The starting design was a minibinder of 94 residues, set against an antibiotic biosynthesis monooxygenase from Brumimicrobium. It sat mainly on helical surface of the target, with its second and third helices and the loop after them supplying the contacts. Every structure described here was modelled, and whether a mutation strengthened, weakened or preserved binding was also decided by computation, not by experiment.

Target sequence: MIRWVKLTLKEENVKDFIAHFDTVKEKINAFPGCRGMKMLSDKDSANVFFTYSEWDTEEDLENYRHSALFGEVWPTVKQWFLKPAEAFSSDVYFDGFSLK

Starting design: SEKELLEELAKKILELMDYLLKKGKLSKINKRIYKKIKENPLSEEGIEAKKSFYNFLQGSADIGGEKYKLSPEKVQKVLEKYEEIDKKYPKVFQ

Predicted starting complex, target first:
Amino acid sequence: MIRWVKLTLKEENVKDFIAHFDTVKEKINAFPGCRGMKMLSDKDSANVFFTYSEWDTEEDLENYRHSALFGEVWPTVKQWFLKPAEAFSSDVYFDGFSLK
Amino acid sequence: SEKELLEELAKKILELMDYLLKKGKLSKINKRIYKKIKENPLSEEGIEAKKSFYNFLQGSADIGGEKYKLSPEKVQKVLEKYEEIDKKYPKVFQ
Repeated sequence: MIRWVKLTLKEENVKDFIAHFDTVKEKINAFPGCRGMKMLSDKDSANVFFTYSEWDTEEDLENYRHSALFGEVWPTVKQWFLKPAEAFSSDVYFDGFSLK
Repeated sequence: SEKELLEELAKKILELMDYLLKKGKLSKINKRIYKKIKENPLSEEGIEAKKSFYNFLQGSADIGGEKYKLSPEKVQKVLEKYEEIDKKYPKVFQ
């Protein structure tokens, strides 16, 4: 399953956000049941970022949401939010990447 | 005291989770947390369950578009009580 999160940050905190993400990114990427994660930057807005992560199950994602790692990451980054994060979960309907 | 604050936190968490349970919105993981806190609120297991739920609530309070709505005031009271304990007794949740 795929988890999308859109983060809109205060412009003055973009560098703080990136620096913090660089300290935790490998721990999140290696979390049990995580198949991998991308941090995406919006091409038009310098303060907008997306995380795109793939998980074995919804339960694995929820284990992350309850973890000590999440409890360290989220309170730190949320102080930099311009507006509430947006998130959704999806199943892959068609995977054209695997056909290349 | 530490015990009194931990019991107050357990009560606030269970009241919040009772609401979700009645709406059929308590996940498998959160049902296990509920049971641990209800049965053994001062045990090591009950304390770890409170810690896990605190981590979960921080995300739930800040994410727009959540399927179910929790009372922001009740969520904030749980967060504040947890943080009060953590400040006064920093080893409890370590």

In the starting model, three patches of the binder did the work. On helix 2, Ile29 lay against the target's Glu59, Glu62, Asn63 and His66, while Arg32 formed a salt bridge with the target's Glu59. On helix 3, Asn55 used its side chain to hydrogen-bond to the backbone of the target's His66 and Ser67, and Phe56 covered the target's Arg65 and His66. Further along, binder Asp62 paired with the target's Lys78 and hydrogen-bonded to its Trp74. Binder Ile63 rested on that same tryptophan, and Gly64 made a backbone-to-backbone hydrogen bond with the target's Ala85. Each design below was compared with the parent, meaning the best design up to that point.

The first design carried Phe56His + Gln58Tyr + Ser60Pro + Asp62Ser. Together these mutations probably impaired binding, and by a large margin. In the parent, Phe56 covered the target's Arg65 and His66, Gln58 touched Pro75, Ser60 hydrogen-bonded to Arg65, and Asp62 held Lys78 and Trp74. The model could not place the new design reliably, so its contacts cannot be read. One likely contributor is Asp62Ser, since serine has no charge to offer the target's lysine, but the four mutations were not separated. The parent stayed.

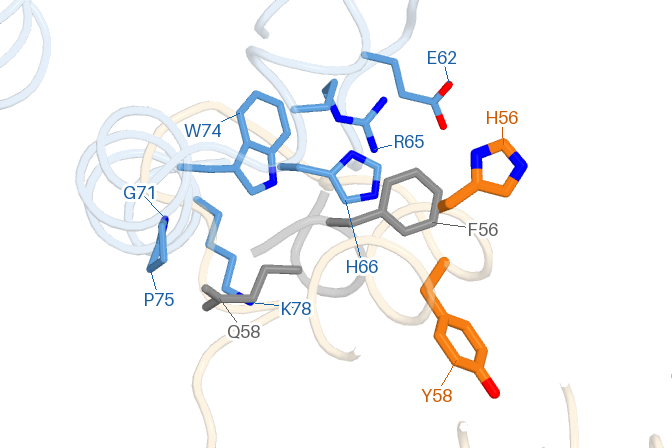
Phe56His and Gln58Tyr laid onto the earlier design's pose, near target residues Arg65, His66 and Pro75, with the old side chains gray, the new ones orange and the target's residues blue. These views use one predicted model apiece and draw its polar contacts as dashes; the text follows the consensus of the predictions, so the two can differ.

The next design combined Met17Leu + Ser52Gly + Gln58Tyr + Ile63Asp. Following these mutations, the target was predicted to be bound far worse than by the parent. Met17 had no steady contact to lose. Ser52 had touched the target's His66, Gln58 its Pro75, and Ile63 its Trp74. Again no trustworthy placement emerged. Ile63Asp may have hurt, because it put a charged group where a greasy side chain had met an aromatic ring; the group result cannot prove it. The parent was kept.

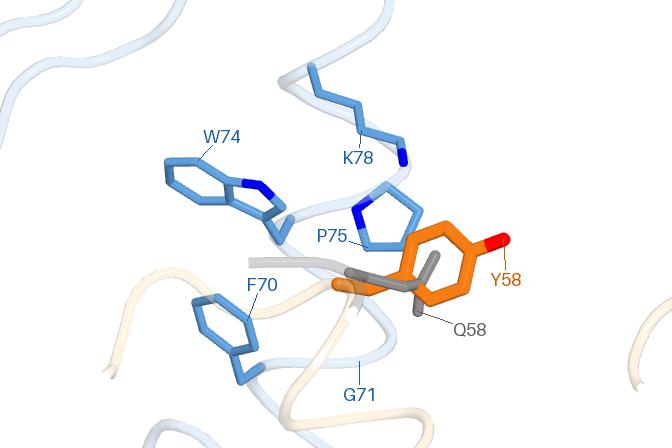
Gln58Tyr laid onto the earlier design's pose, beside target residues Trp74, Pro75 and Lys78.

Then came a single mutation, Gly64Ala. Predicted affinity for this variant was increased relative to the parent. The backbone hydrogen bond between position 64 and the target's Ala85 was present before and after, so the added methyl group did not disturb it. Next door, binder Ile63 gained a contact with the target's Ala87, while Gln58 lost its touch on Pro75. A small side chain plausibly suits a position that works through its backbone. Ala64 was carried forward, and this design became the parent.

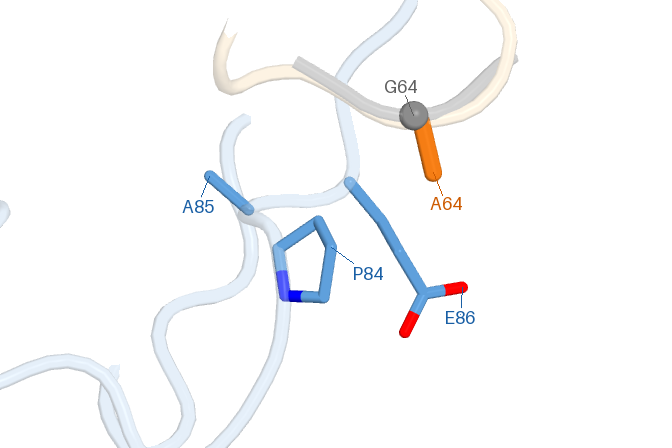
Gly64Ala beside target residues Pro84, Ala85 and Glu86.

Phe56Trp was tried alone on the new parent. Predicted binding held, at about the parent's level. Phe56 had packed against the target's Glu62, Arg65 and His66, and its backbone had hydrogen-bonded to the backbone of Arg65. Trp56 kept that backbone bond and the contact with His66, and added a side-chain hydrogen bond to Glu62. Meanwhile, binder Ser27 lost its own hydrogen bond to Glu62. One polar contact seems to have replaced another, which would fit a level result. The mutation was not adopted at this stage.

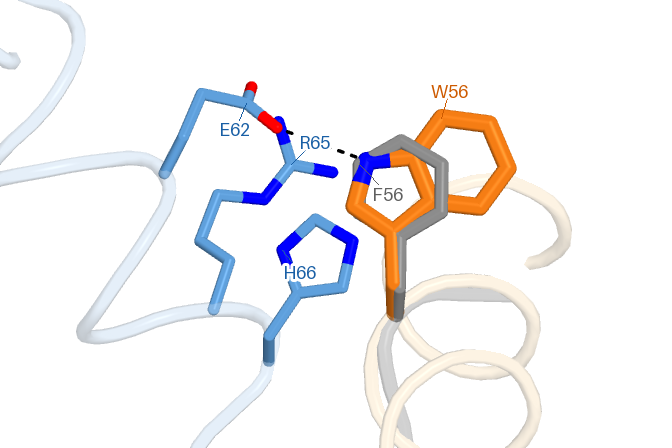
Phe56Trp beside target residues Glu62, Arg65 and His66.

Ile29Leu was next, again alone. It probably impaired binding, to a plain but not drastic degree. Ile29 had packed against four target residues: Glu59, Glu62, Asn63 and His66. Leu29 kept only Glu62 and His66, although Gln58 regained its contact with Pro75 elsewhere. The two side chains are equally greasy and equal in size, so the difference may lie in where the branch sits and how well it fills this spot. The parent was unchanged.

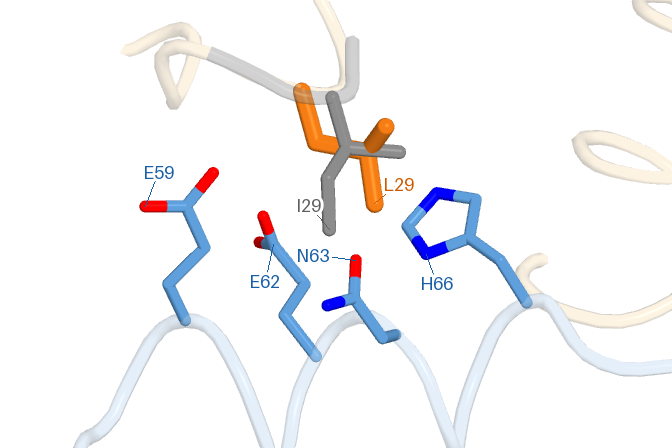
Ile29Leu beside target residues Glu59, Glu62, Asn63 and His66.

The following design joined Asn30Gln + Phe56Trp + Ile63Leu + Asp86Thr. Following these mutations, the target was predicted to be bound better than by the parent. Gln30 kept the hydrogen bond to the target's His66 and also packed against it. Trp56 again hydrogen-bonded to Glu62, and Leu63 covered the same Trp74, Ala85 and Ala87 that Ile63 had. Position 86 touched nothing steadily in either version. Gln58 regained Pro75, while Ser27, Ile29 and Ser52 each gave up a contact. Since Phe56Trp alone had made no clear difference, the gain probably needed something more, but which partner supplied it is unknown. All four mutations were kept alongside Ala64, giving a new parent.

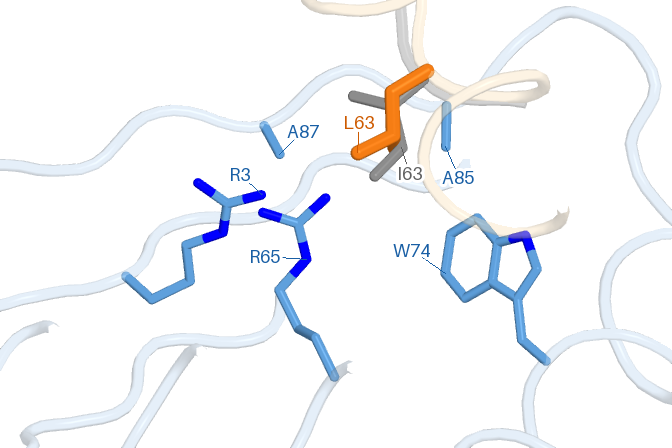
Ile63Leu beside target residues Trp74, Ala85 and Ala87.

Ile29Ala + Ser52Ala + Leu63Lys + Ala64Lys were then made together. Predicted affinity was greatly decreased relative to the parent. Ile29 had packed on the target's Glu62, Asn63 and His66, and Ser52 had made only slight contact with His66. Leu63 had covered Trp74, Ala85 and Ala87, beside the backbone bond from Ala64. The model gave no dependable arrangement for the new version. A lysine at 63 would set a charge against a largely nonpolar patch, a reasonable suspect among four. None of these mutations was retained.

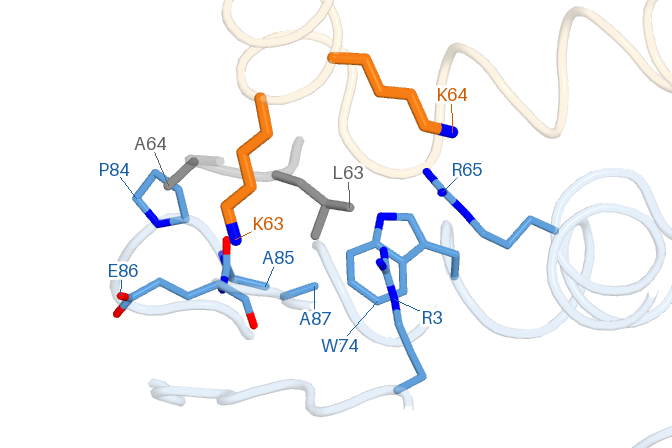
Leu63Lys and Ala64Lys laid onto the earlier design's pose, near target residues Trp74, Ala85 and Ala87.

Ile29Leu was tested again, now on the improved parent. This time predicted binding held, about level with the parent. Leu29 kept Glu62 and His66 and lost Asn63. Binder Asn55 gained a side-chain hydrogen bond to the backbone of His66, while Lys28 lost its packing on Glu59. In this parent, Ile29 had already given up Glu59, so leucine had less to lose than before, which may be why the same swap now cost less. The parent stayed as it was.

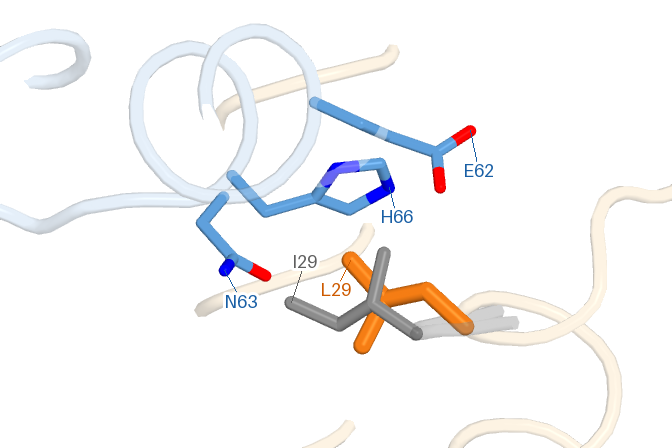
Ile29Leu on the improved parent, beside target residues Glu62, Asn63 and His66.

The next set was Ile29Tyr + Gln58Glu + Leu63Asp + Ala64Gly. It probably impaired binding severely. Before the change, Ile29 had packed on Glu62, Asn63 and His66, Gln58 had touched Pro75 and hydrogen-bonded to Lys78, and Leu63 had covered Trp74 and the two alanines. Ala64 had supplied its backbone bond to Ala85. No firm pose was available afterward. Leu63Asp again put a charge against nonpolar surface, so it is a fair suspect, though not an isolated one. The parent was retained.

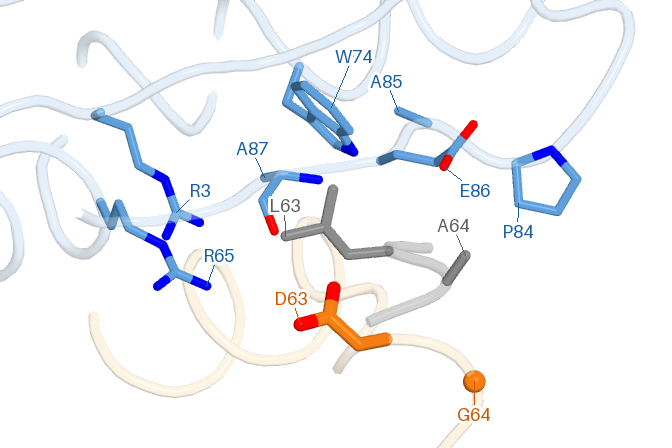
Leu63Asp and Ala64Gly laid onto the earlier design's pose, near target residues Trp74, Ala85 and Ala87.

Arg32His followed as a single mutation. With it, the target was predicted to be bound about as well as by the parent. Arg32 had formed a salt bridge with the target's Glu59; His32 made no steady contact at all. The backbone bond between Trp56 and Arg65 also dropped out. The likely reason this cost so little is that the parent's Lys28 also paired with Glu59, so the target's acid already had a positive partner. Arginine remained in the parent.

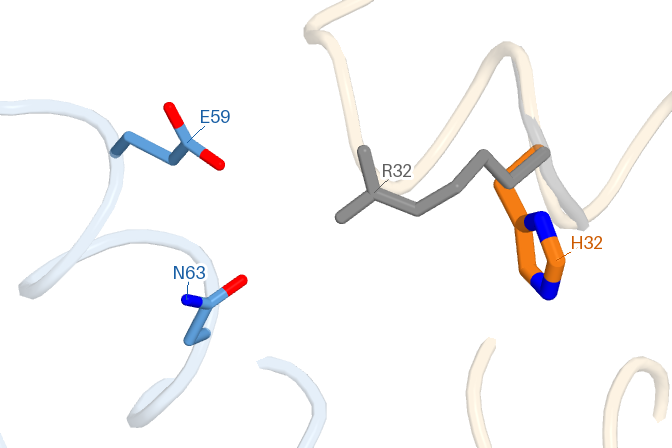
Arg32His beside target residues Glu59 and Asn63.

Asn55Trp + Trp56Asp + Ser60Ile + Asp62Glu altered much of helix 3 at once. Predicted affinity was greatly decreased relative to the parent. Asn55 had hydrogen-bonded to the backbone of Ser67 and packed on Gly71. Trp56 had held Glu62, Arg65 and His66, Ser60 had hydrogen-bonded to Arg65, and Asp62 had gripped Trp74 and Lys78. The new contacts could not be modelled with any certainty. Trp56Asp would bring a negative charge near the target's Glu62, which may have repelled it. The parent did not change.

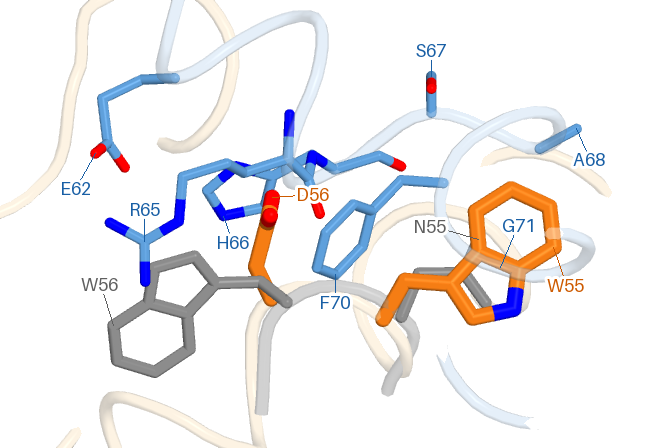
Asn55Trp and Trp56Asp laid onto the earlier design's pose, near target residues Glu62, His66, Ser67 and Gly71.

Asn55Arg was made on its own. Predicted binding worsened sharply. Here the loss belongs to one mutation: asparagine's hydrogen bond to the backbone of Ser67 and its packing on Gly71 were what the parent had at this position. The arginine version had no reliable pose, so what replaced them is unknown. Arginine is much larger, and probably too bulky for this close contact. Asn55 stayed.

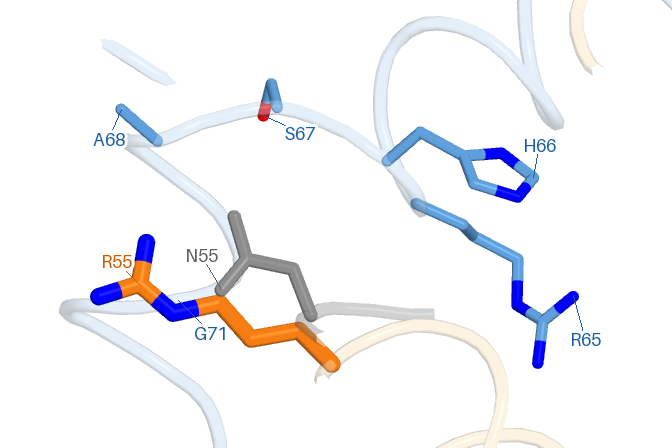
Asn55Arg beside target residues His66, Ser67 and Gly71.

Ser52Pro + Leu63Ile + Ala64Gly + Glu66Arg came as a group. They probably impaired binding by a wide margin. Ile63 and Gly64 were the residues of the starting design, so restoring them seems an unlikely cause of so large a loss. Ser52 had only grazed His66. Glu66, by contrast, had formed salt bridges with the target's Arg3 and Arg65, and an arginine there would set like charges against each other. That is an inference, because the pose was too uncertain to read. The parent was kept.

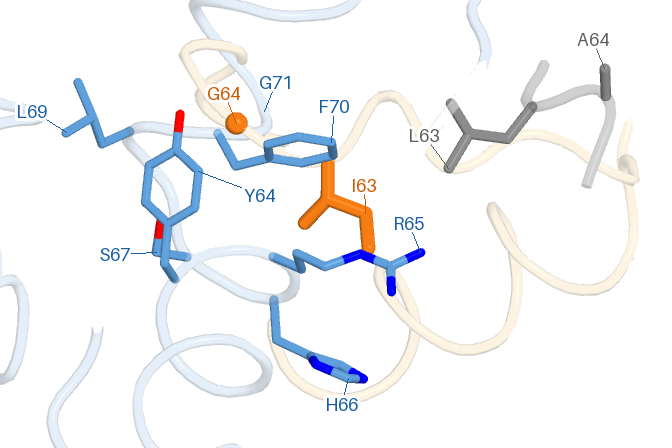
Leu63Ile and Ala64Gly laid onto the earlier design's pose, with target residues including Arg65, His66 and Phe70.

Another group was Ile29Val + Ser52Ala + Leu63Arg + Glu66Gln. Following these mutations, the target was predicted to be bound far worse than by the parent. This time the contacts could be examined. Val29 still packed on Glu62 and His66, and Ala52 touched His66 as slightly as serine had. Arg63, however, lost the contacts with Trp74 and the alanines and lay close to the target's Arg3 and Arg65, while Gln66 no longer held those arginines. Adding a positive charge there and removing a negative one probably explains much of the loss. Nothing was carried forward.

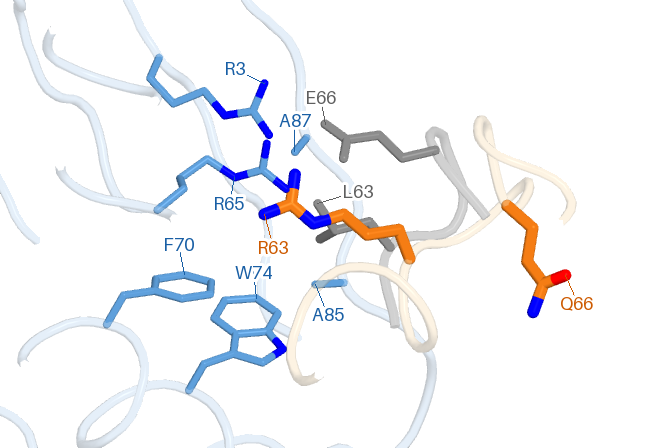
Leu63Arg and Glu66Gln beside target residues Arg3, Arg65 and Trp74.

Leu63Phe tested a larger greasy side chain at the same position. Predicted affinity was decreased relative to the parent, plainly but less than in the charged designs. Phe63 touched the same Trp74, Ala85 and Ala87 as leucine. The one recorded loss was nearby, where Gln58 no longer hydrogen-bonded to Lys78. The bulkier ring may fit less comfortably, but the contacts do not settle the matter. Leu63 remained.

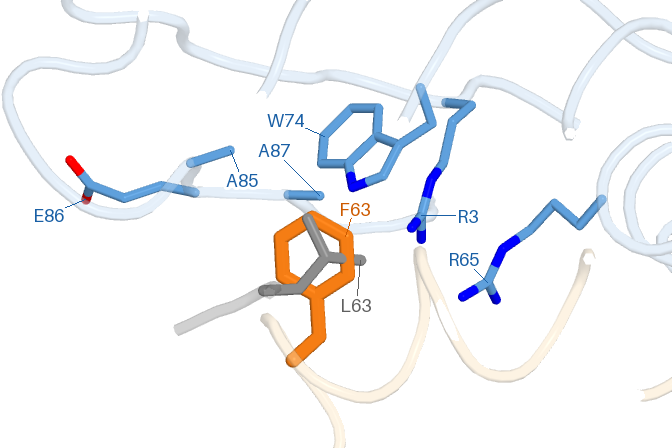
Leu63Phe beside target residues Trp74, Ala85 and Ala87.

Ser52Asn + Asn55Arg + Trp56Tyr + Gln58Tyr were combined next. Predicted binding worsened greatly. The parent's Asn55, Trp56 and Gln58 had together reached from Glu62 to Lys78 on the target, with Ser52 at the edge. No pose could be trusted for the replacement. Asn55Arg had already caused a large predicted loss alone, so its bulk could account for this result; the other three cannot be judged from it. The parent stood.

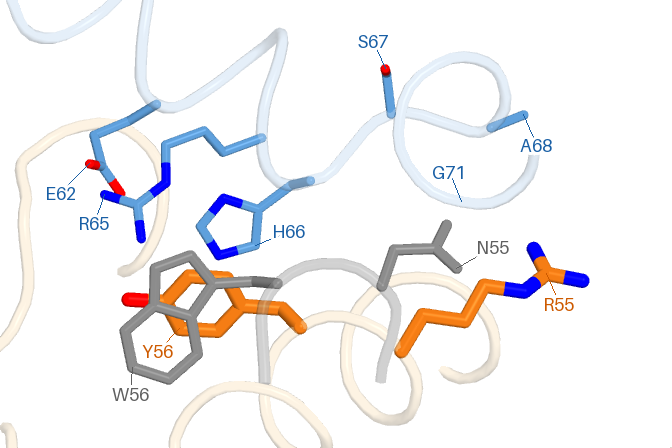
Asn55Arg and Trp56Tyr laid onto the earlier design's pose, near target residues Glu62, His66, Ser67 and Gly71.

Ser52Gly was then examined alone. It probably made no real difference to binding. Serine had made only slight contact with the target's His66, and glycine did the same. With so little side chain involved on either side of the swap, a level result is unsurprising. It also makes Ser52Gly a less likely culprit in the earlier group that contained it, although that group was built on a different parent. Serine was kept.

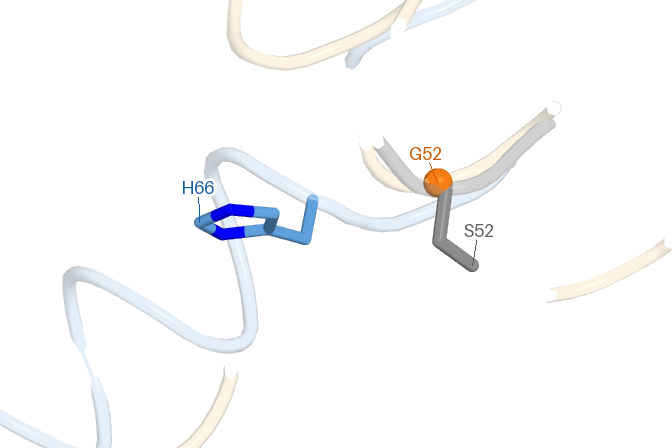
Ser52Gly beside target residue His66.

Ile29Gln + Phe53Leu + Asn55Leu + Asp62Tyr formed another group. With them, the target was predicted to be bound far worse than by the parent. Phe53 had barely met His66, but the other three positions carried real contacts: Ile29 on helix 2, Asn55 at Ser67 and Gly71, and Asp62 at Trp74 and Lys78. The model offered no confident placement. Tyrosine cannot replace aspartate's charge opposite Lys78, which may be part of the loss. The parent survived unchanged.

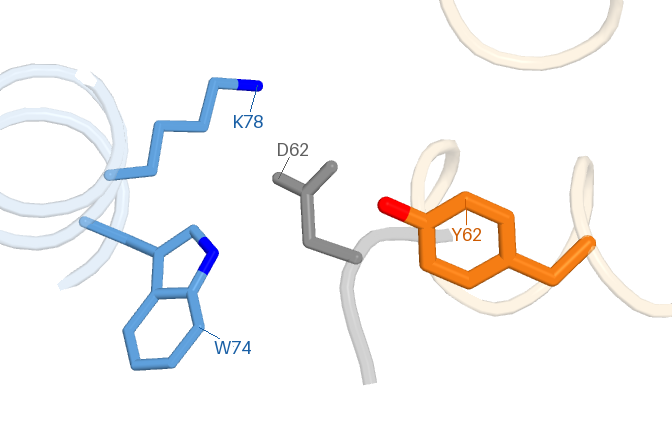
Asp62Tyr laid onto the earlier design's pose, beside target residues Trp74 and Lys78.

The best design overall was therefore the one carrying Asn30Gln + Phe56Trp + Ile63Leu + Gly64Ala + Asp86Thr relative to the start, and it was predicted to bind better than the starting design.

Final design: SEKELLEELAKKILELMDYLLKKGKLSKIQKRIYKKIKENPLSEEGIEAKKSFYNWLQGSADLAGEKYKLSPEKVQKVLEKYEEITKKYPKVFQ

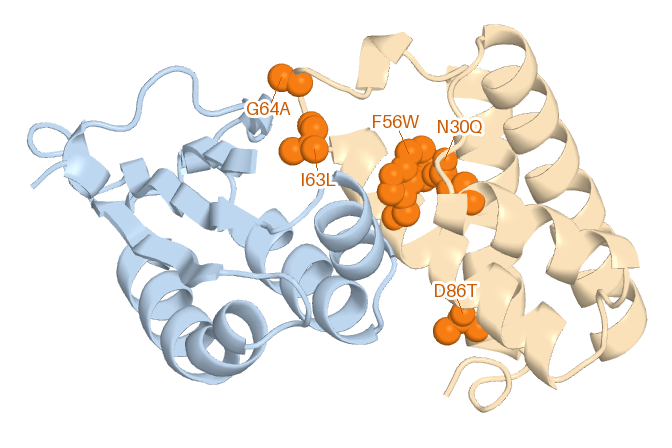
The whole final complex, with the target pale blue, the binder pale orange and the side chains that differ from the start shown as orange spheres.

What the predictions favor for this target is a binder with a few well-matched contacts. Position 55 gives the clearest warning: keep asparagine, which reaches the target's backbone near Ser67, because arginine alone was predicted to be very damaging. Position 63 wants a medium-sized aliphatic side chain against Trp74, Ala85 and Ala87. Isoleucine and leucine both served in good designs, phenylalanine was worse, and charged residues appeared only in groups that failed. Position 64 works through its backbone, and alanine was favored over glycine.

Position 56 accepted phenylalanine or tryptophan equally well when tested alone, so a large aromatic side chain suits the surface around Glu62, Arg65 and His66. At position 29, isoleucine is the safe choice; leucine was worse in one parent and level in another. Aspartate at 62 faces Lys78 and Trp74, and every design that replaced it was predicted to be far worse. Those were all group changes, though, and one used glutamate, so a negative charge alone may not be enough. Glu66 likewise looks useful opposite Arg3 and Arg65, without having been tested alone.

Some positions are more forgiving. Ser52 could become glycine, and Arg32 could become histidine, with little predicted cost. Gln30 belongs to the best design, but its own share of the gain is unknown. Above all, the predictions advise against adding positive charge near the target's Arg3 and Arg65, placing charge on the nonpolar patch around Trp74, or forcing bulk in at position 55.